# Nanobody design against a G39P helicase inhibitor domain protein

The target is the replicative helicase inhibitor G39P N-terminal domain-containing protein.

Target sequence: MNKEDFKRQLGKIQIAYNKKFTQEEARMWFQEFQNISAEEFGKTVDQIIKTNKFTPKIADIKAKISENTYRYYSEDPRKNLYKNLEWGEFVD

Starting nanobody, numbered sequentially along the chain: QVQLVESGGGLVQPGGRLRLSCAASGFTDGFLGMQWYRQSPGTERELVAAILSRDGRTDYGDSVKGRFTISRDNAKTTVYLEMNSLKPEDTATYYCSARLVFSRYWGRGTQVTVSS

Modelled complex:
Amino acid sequence: MNKEDFKRQLGKIQIAYNKKFTQEEARMWFQEFQNISAEEFGKTVDQIIKTNKFTPKIADIKAKISENTYRYYSEDPRKNLYKNLEWGEFVD
Amino acid sequence: QVQLVESGGGLVQPGGRLRLSCAASGFTDGFLGMQWYRQSPGTERELVAAILSRDGRTDYGDSVKGRFTISRDNAKTTVYLEMNSLKPEDTATYYCSARLVFSRYWGRGTQVTVSS
């Protein structure tokens, strides 16, 4: 994920929680999430905004990513082969 | 951003072998699994083989079991399809696919033609 796409996704958090990220905070967050695609990060942020009452920390987003990936790894590969590979029926 | 590039296709005689490669570029974490699909003109895409990223479990379509093997490199950015005992009915365009939690990516395909 490039810095422009990342800043756009952080902007969603700023609006939803009335949070202002400093340049240093944004740089720290980018360091932690830069290897995730903009779509994967953005959808995770959307989930967090819908469920968290408080401004998320880096750890909250990392935990949601782990929860999402764990959910998919519990499925049988053969079952996914027959379902046209729509791995997550709860995602768009 | 994410790109999948297949290679290794070509012309081969019945009973022959080919090894397809799929290289992921645009680096991203969080691949759940990678797959090979194939399609002949006028047909729907058919799932050929799948490998889960977490534990390396594999599965295969019934028509290729025992003949094809999916594998990945240690870096988990390249996936292979070893095709043995090739038949004319294996003639198709072969596509690599990568699945993430919210998205799926496709390669452009590589042609495999099995003919005498």

All structures and binding outcomes here are computed predictions, not measurements.

## Trial 1

With D29T, L32E, D59S and Y105L, predicted affinity falls relative to the starting design. In that design, binder Leu32 in CDR1 rests against target Thr69, Tyr72 and Tyr73, and binder Asp59 in CDR2 forms a salt bridge with target Arg78. The variant cannot be placed reliably, perhaps because glutamate suits that aromatic patch poorly.

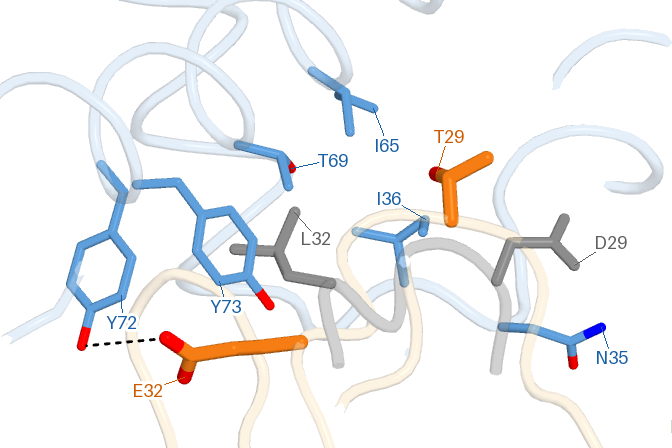
L32E and D29T near target Asn35, Thr69, Tyr72 and Tyr73, with old side chains gray, new ones orange and target residues blue. Dashes in these pictures mark polar contacts in a single prediction; the text follows the consensus of the predictions, so the two can differ.

## Trial 2

F27V, F31P, R54F and F102I come out behind in the prediction. Binder Phe27 ordinarily meets target Asn35, while Phe102 in CDR3 lies against target Glu40, Lys43 and Gln47. Smaller side chains may cover these surfaces less well, though the variant's position is too uncertain to tell.

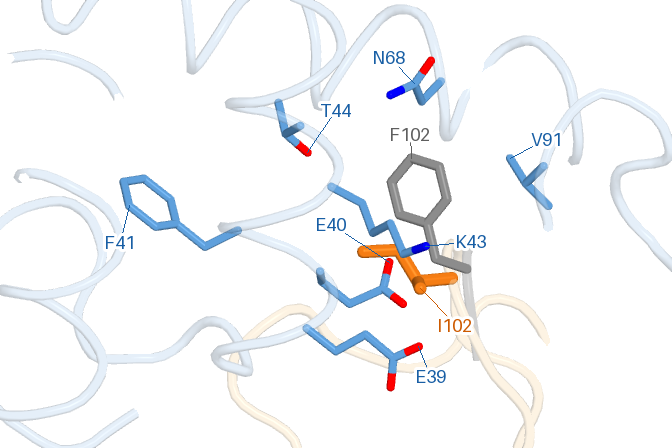
F102I overlaid on the earlier pose, near target Glu40, Lys43 and Thr44.

## Trial 3

L52D, S53L, R54I and L100R are expected to reduce affinity. Binder Leu52 contacts target Pro77, and Leu100 contacts target Glu40. Both become charged, which may be costly where water is excluded, and no dependable binding mode emerges.

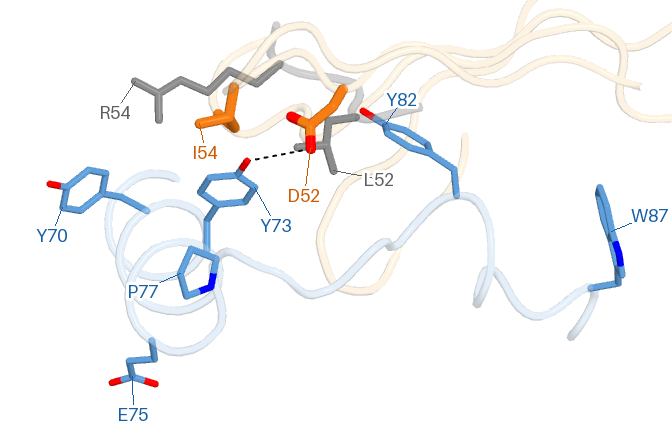
L52D and R54I near target Tyr73 and Pro77.

## Trial 4

Predicted binding is reduced by F27Y, L32Q, Q35R and R54Y, and the docking is unresolved. As in trial 1, a polar side chain replaces binder Leu32 beside target Tyr72 and Tyr73, suggesting a preference for hydrocarbon there. The starting design remains the running best.

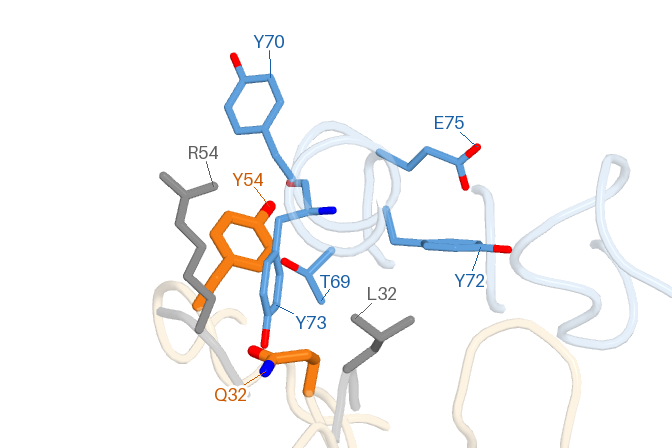
L32Q and R54Y overlaid on the earlier pose, near target Tyr72 and Tyr73.

## Trial 5

F31I, S53T, R99K and L100R are together predicted to be harmful, with no credible pose. Of the binder residues replaced, only Leu100 has substantial contact, with target Glu40. Arginine might seem a natural partner for glutamate, but neither variant carrying L100R benefits, possibly for lack of room.

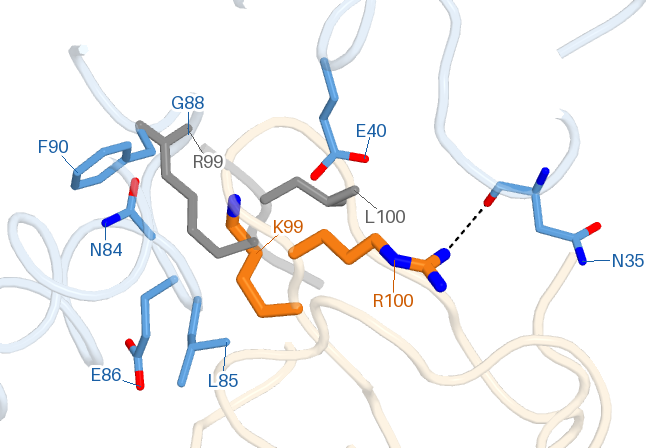
R99K and L100R near target Glu40 and Leu85.

## Trial 6

With F31M, R54I, D59R and S103F, predicted affinity rises, and all four edits enter the running best. Binder Phe103 gives up serine's side-chain hydrogen bond to target Glu40 but keeps the backbone one, and lies against target Glu39, Glu40 and Lys43. Their long side chains offer hydrocarbon surface that plausibly suits a ring.

Binder Ile54 stays against target Tyr73 without the earlier backbone bond, which Met31, still only grazing that tyrosine, does not replace. Binder Arg59 contacts target Trp87, and the salt bridge to target Arg78 is gone.

The pose shifts, adding hydrogen bonds from binder Thr28 to target Asn35 and from binder Tyr105 to target Glu39, while binder Leu52 leaves target Pro77. No single edit can be credited.

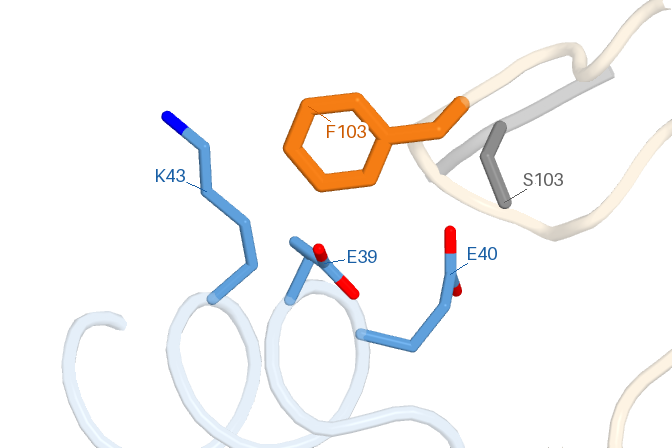
S103F beside target Glu39, Glu40 and Lys43.

## Trial 7

Q35H, A50Y, S53L and V101H come out far behind in the prediction. In the running best, binder Val101 hydrogen-bonds through its backbone to target Glu40 and Tyr72, and binder Ala50 touches target Trp87. Rings may crowd both sites, although no trustworthy pose shows this.

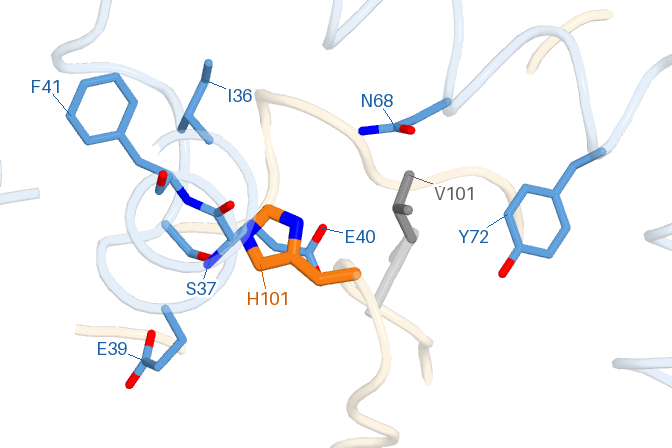
V101H overlaid on the earlier pose, near target Glu40, Asn68 and Tyr72.

## Trial 8

Predicted binding is improved by L32V, R57A, R99K and L100G, which are all carried forward. Binder Val32 keeps leucine's contacts with target Tyr72 and Tyr73, including a backbone bond to Tyr73. Binder Ala57, Lys99 and Gly100 only brush target Tyr82, Tyr72 and Glu40, respectively.

The pose moves again. Binder Phe27 reaches target Glu40, Phe102 reaches target Asn68, and Ile54 gains a backbone bond to target Tyr73. Meanwhile, binder Val101 loses target Tyr72 and Arg59 leaves target Trp87. The new side chains add little contact themselves, so their smaller size may let neighbors settle better.

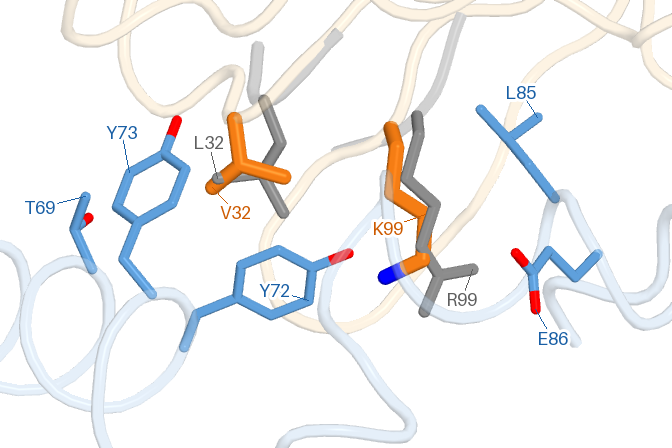
L32V and R99K near target Tyr72, Tyr73 and Leu85.

## Trial 9

G26F, G33P, I51L and L52I make predicted affinity fall sharply, and the placement becomes uncertain. Binder Leu52 sits against target Leu81, while both glycines lie at the interface's edge in CDR1. Replacing them restricts the backbone and may distort the loop.

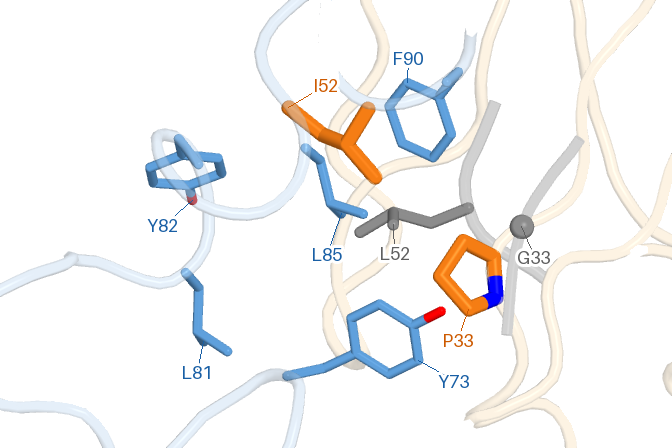
L52I and G33P near target Tyr73 and Leu81.

## Trial 10

L52M, A57Y, T58W and V101N are expected to reduce affinity greatly. Binder Thr58 makes a backbone bond to target Tyr82, and Val101 rests on target Asn68. Two large rings in CDR2 could displace that bond, but the model finds no convincing arrangement.

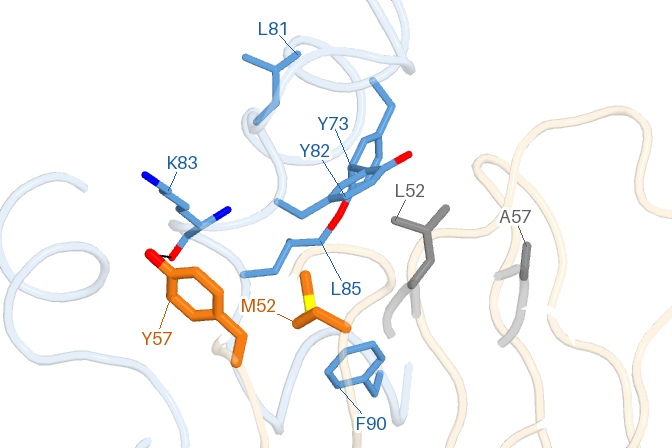
L52M and A57Y near target Leu81 and Tyr82.

## Trial 11

V32D, G33M, T58E and F103H are predicted to be very harmful, leaving the complex poorly defined. Aspartate at binder position 32 again brings a polar group to the target's Tyr72 and Tyr73. Histidine at binder position 103 offers target Glu39 and Glu40 a smaller, more polar ring. Either could weaken packing.

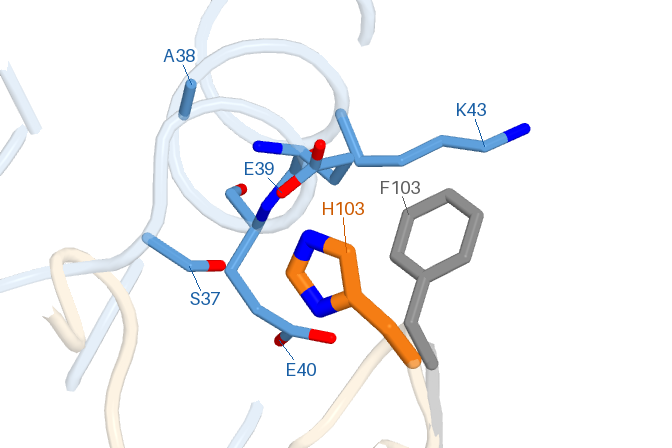
F103H overlaid on the earlier pose, near target Glu39, Glu40 and Lys43.

## Trial 12

Predicted binding is much reduced with G26A, V101I, F102W and R104Y, and no reliable pose remains. Binder Val101 and Phe102 both make backbone bonds to target Glu40, and Arg104 lies against target Val91. Even conservative enlargements might push this part of CDR3 out of position.

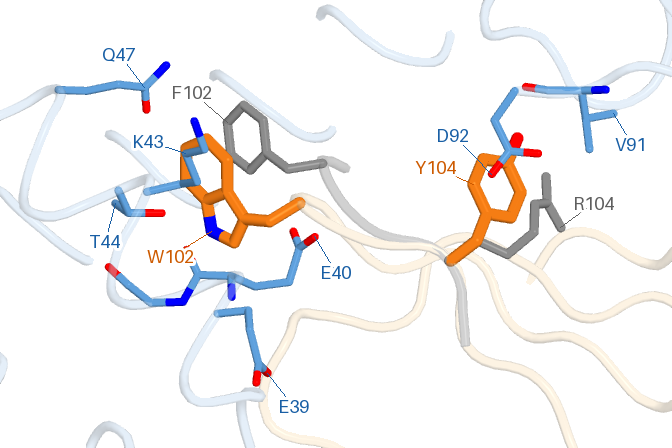
F102W and R104Y overlaid on the earlier pose, near target Glu40, Lys43 and Val91.

## Trial 13

G26A, R59Y, V101Y and R104T come out well behind in the prediction, with the docking in doubt. The edits replace binder Arg59, Val101 and Arg104, which touch target Tyr82, Asn68 and Val91, respectively. Histidine, asparagine, isoleucine and tyrosine at position 101 all appear in much poorer variants, hinting at a close fit for valine.

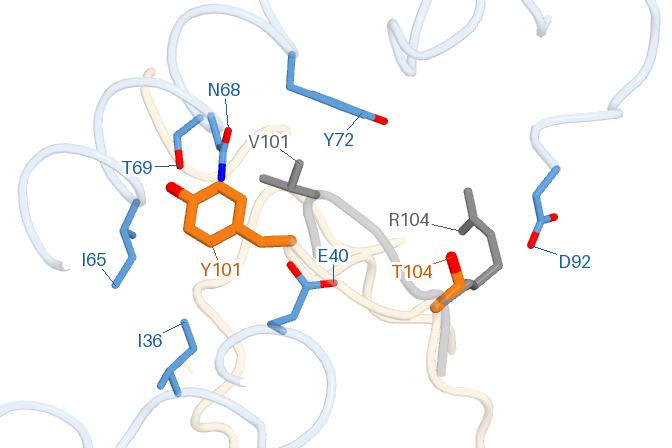
V101Y and R104T overlaid on the earlier pose, near target Glu40, Asn68 and Tyr72.

## Trial 14

Under A50Y, S53F, R59N and G100N, predicted affinity falls steeply. Binder Arg59 rests on target Tyr82, which Ala50 only skims. Asparagine may be too short to keep that contact and tyrosine too bulky for position 50, but the variant has no settled position to examine.

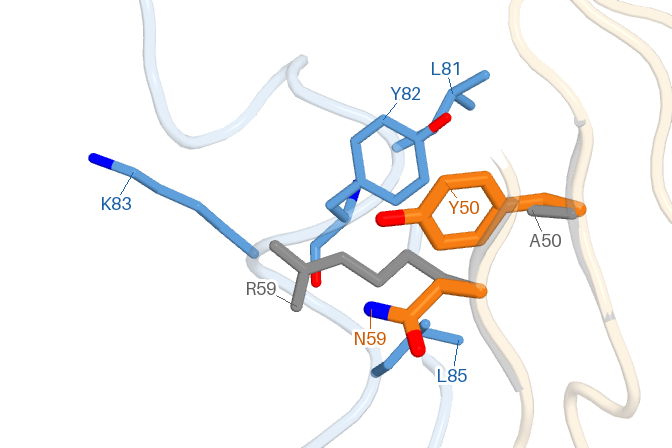
A50Y and R59N overlaid on the earlier pose, near target Leu81 and Tyr82.

## Trial 15

F27Y, V32I, R59Y and F102Y are expected to reduce affinity, and the pose shifts. Binder Tyr102 adds hydrogen bonds to target Gln47 and Asn68, and Ile32 adds contact with target Thr69. However, binder Tyr27 keeps target Ser37 but loses Glu40, and binder Tyr59 trades target Tyr82 for Arg78. The contacts do not clearly explain the result, but extra hydrogen bonds need not mean a net gain.

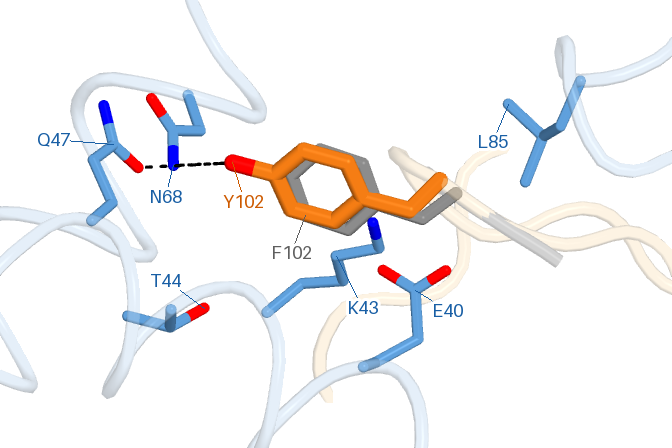
F102Y near target Lys43, Gln47 and Asn68.

## Trial 16

T28L, M31Q, K99M and F103Y greatly reduce predicted binding and yield no dependable pose. Binder Thr28 pairs backbone to backbone with target Asn35, and Phe103 lies against target Glu39 and Glu40. Leucine could reshape CDR1, or tyrosine's hydroxyl could fit poorly; these effects cannot be separated.

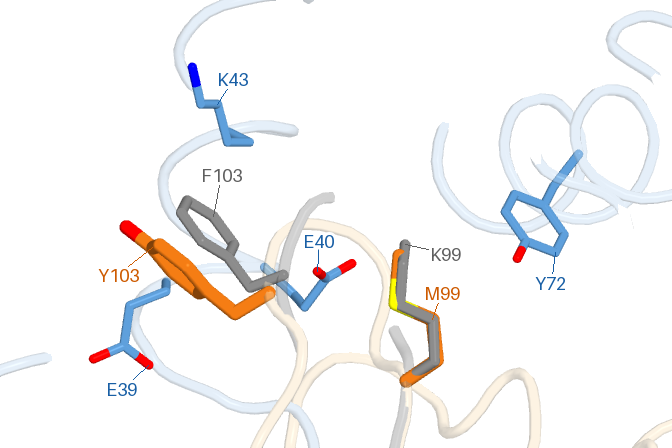
F103Y and K99M overlaid on the earlier pose, near target Glu39, Glu40 and Tyr72.

## What the predictions favor

The overall best design comes from trial 8 and carries F31M, L32V, R54I, R57A, D59R, R99K, L100G and S103F. Its predicted binding is far better than the starting design's, with moderate confidence in the interface.

Final sequence: QVQLVESGGGLVQPGGRLRLSCAASGFTDGMVGMQWYRQSPGTERELVAAILSIDGATRYGDSVKGRFTISRDNAKTTVYLEMNSLKPEDTATYYCSAKGVFFRYWGRGTQVTVSS

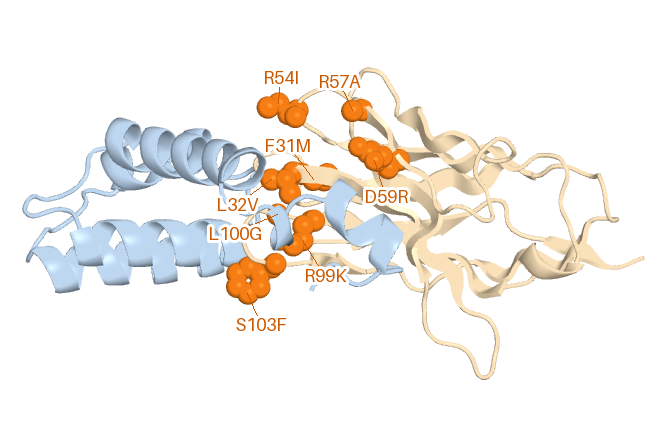
The final complex, with the target pale blue, the binder pale orange and changed side chains as orange spheres.

The predictions favor a CDR3 whose backbone at positions 101 to 103 hydrogen-bonds to target Glu40. Compact Val101 meets target Asn68, while Phe102 and Phe103 cover the hydrocarbon portions of target Glu39, Glu40 and Lys43. Binder Tyr105 hydrogen-bonds to target Ser37 and Glu39, and Arg104 touches target Val91.

The target's Tyr72 and Tyr73 appear to suit aliphatic side chains, supplied by binder Val32 and Ile54. Binder Thr28 and Asp29 pair with the backbone of target Asn35, and Phe27 covers target Ser37 and Glu40. Binder Leu47 and Leu52 meet target Leu85 and Leu81, while Thr58 and Arg59 hold target Tyr82.

The predictions disfavor polar residues at binder position 32, arginine at 100, added bulk at 50 or 101, and replacing Gly26 or Gly33. Because every trial combines edits, each of these preferences is an inference.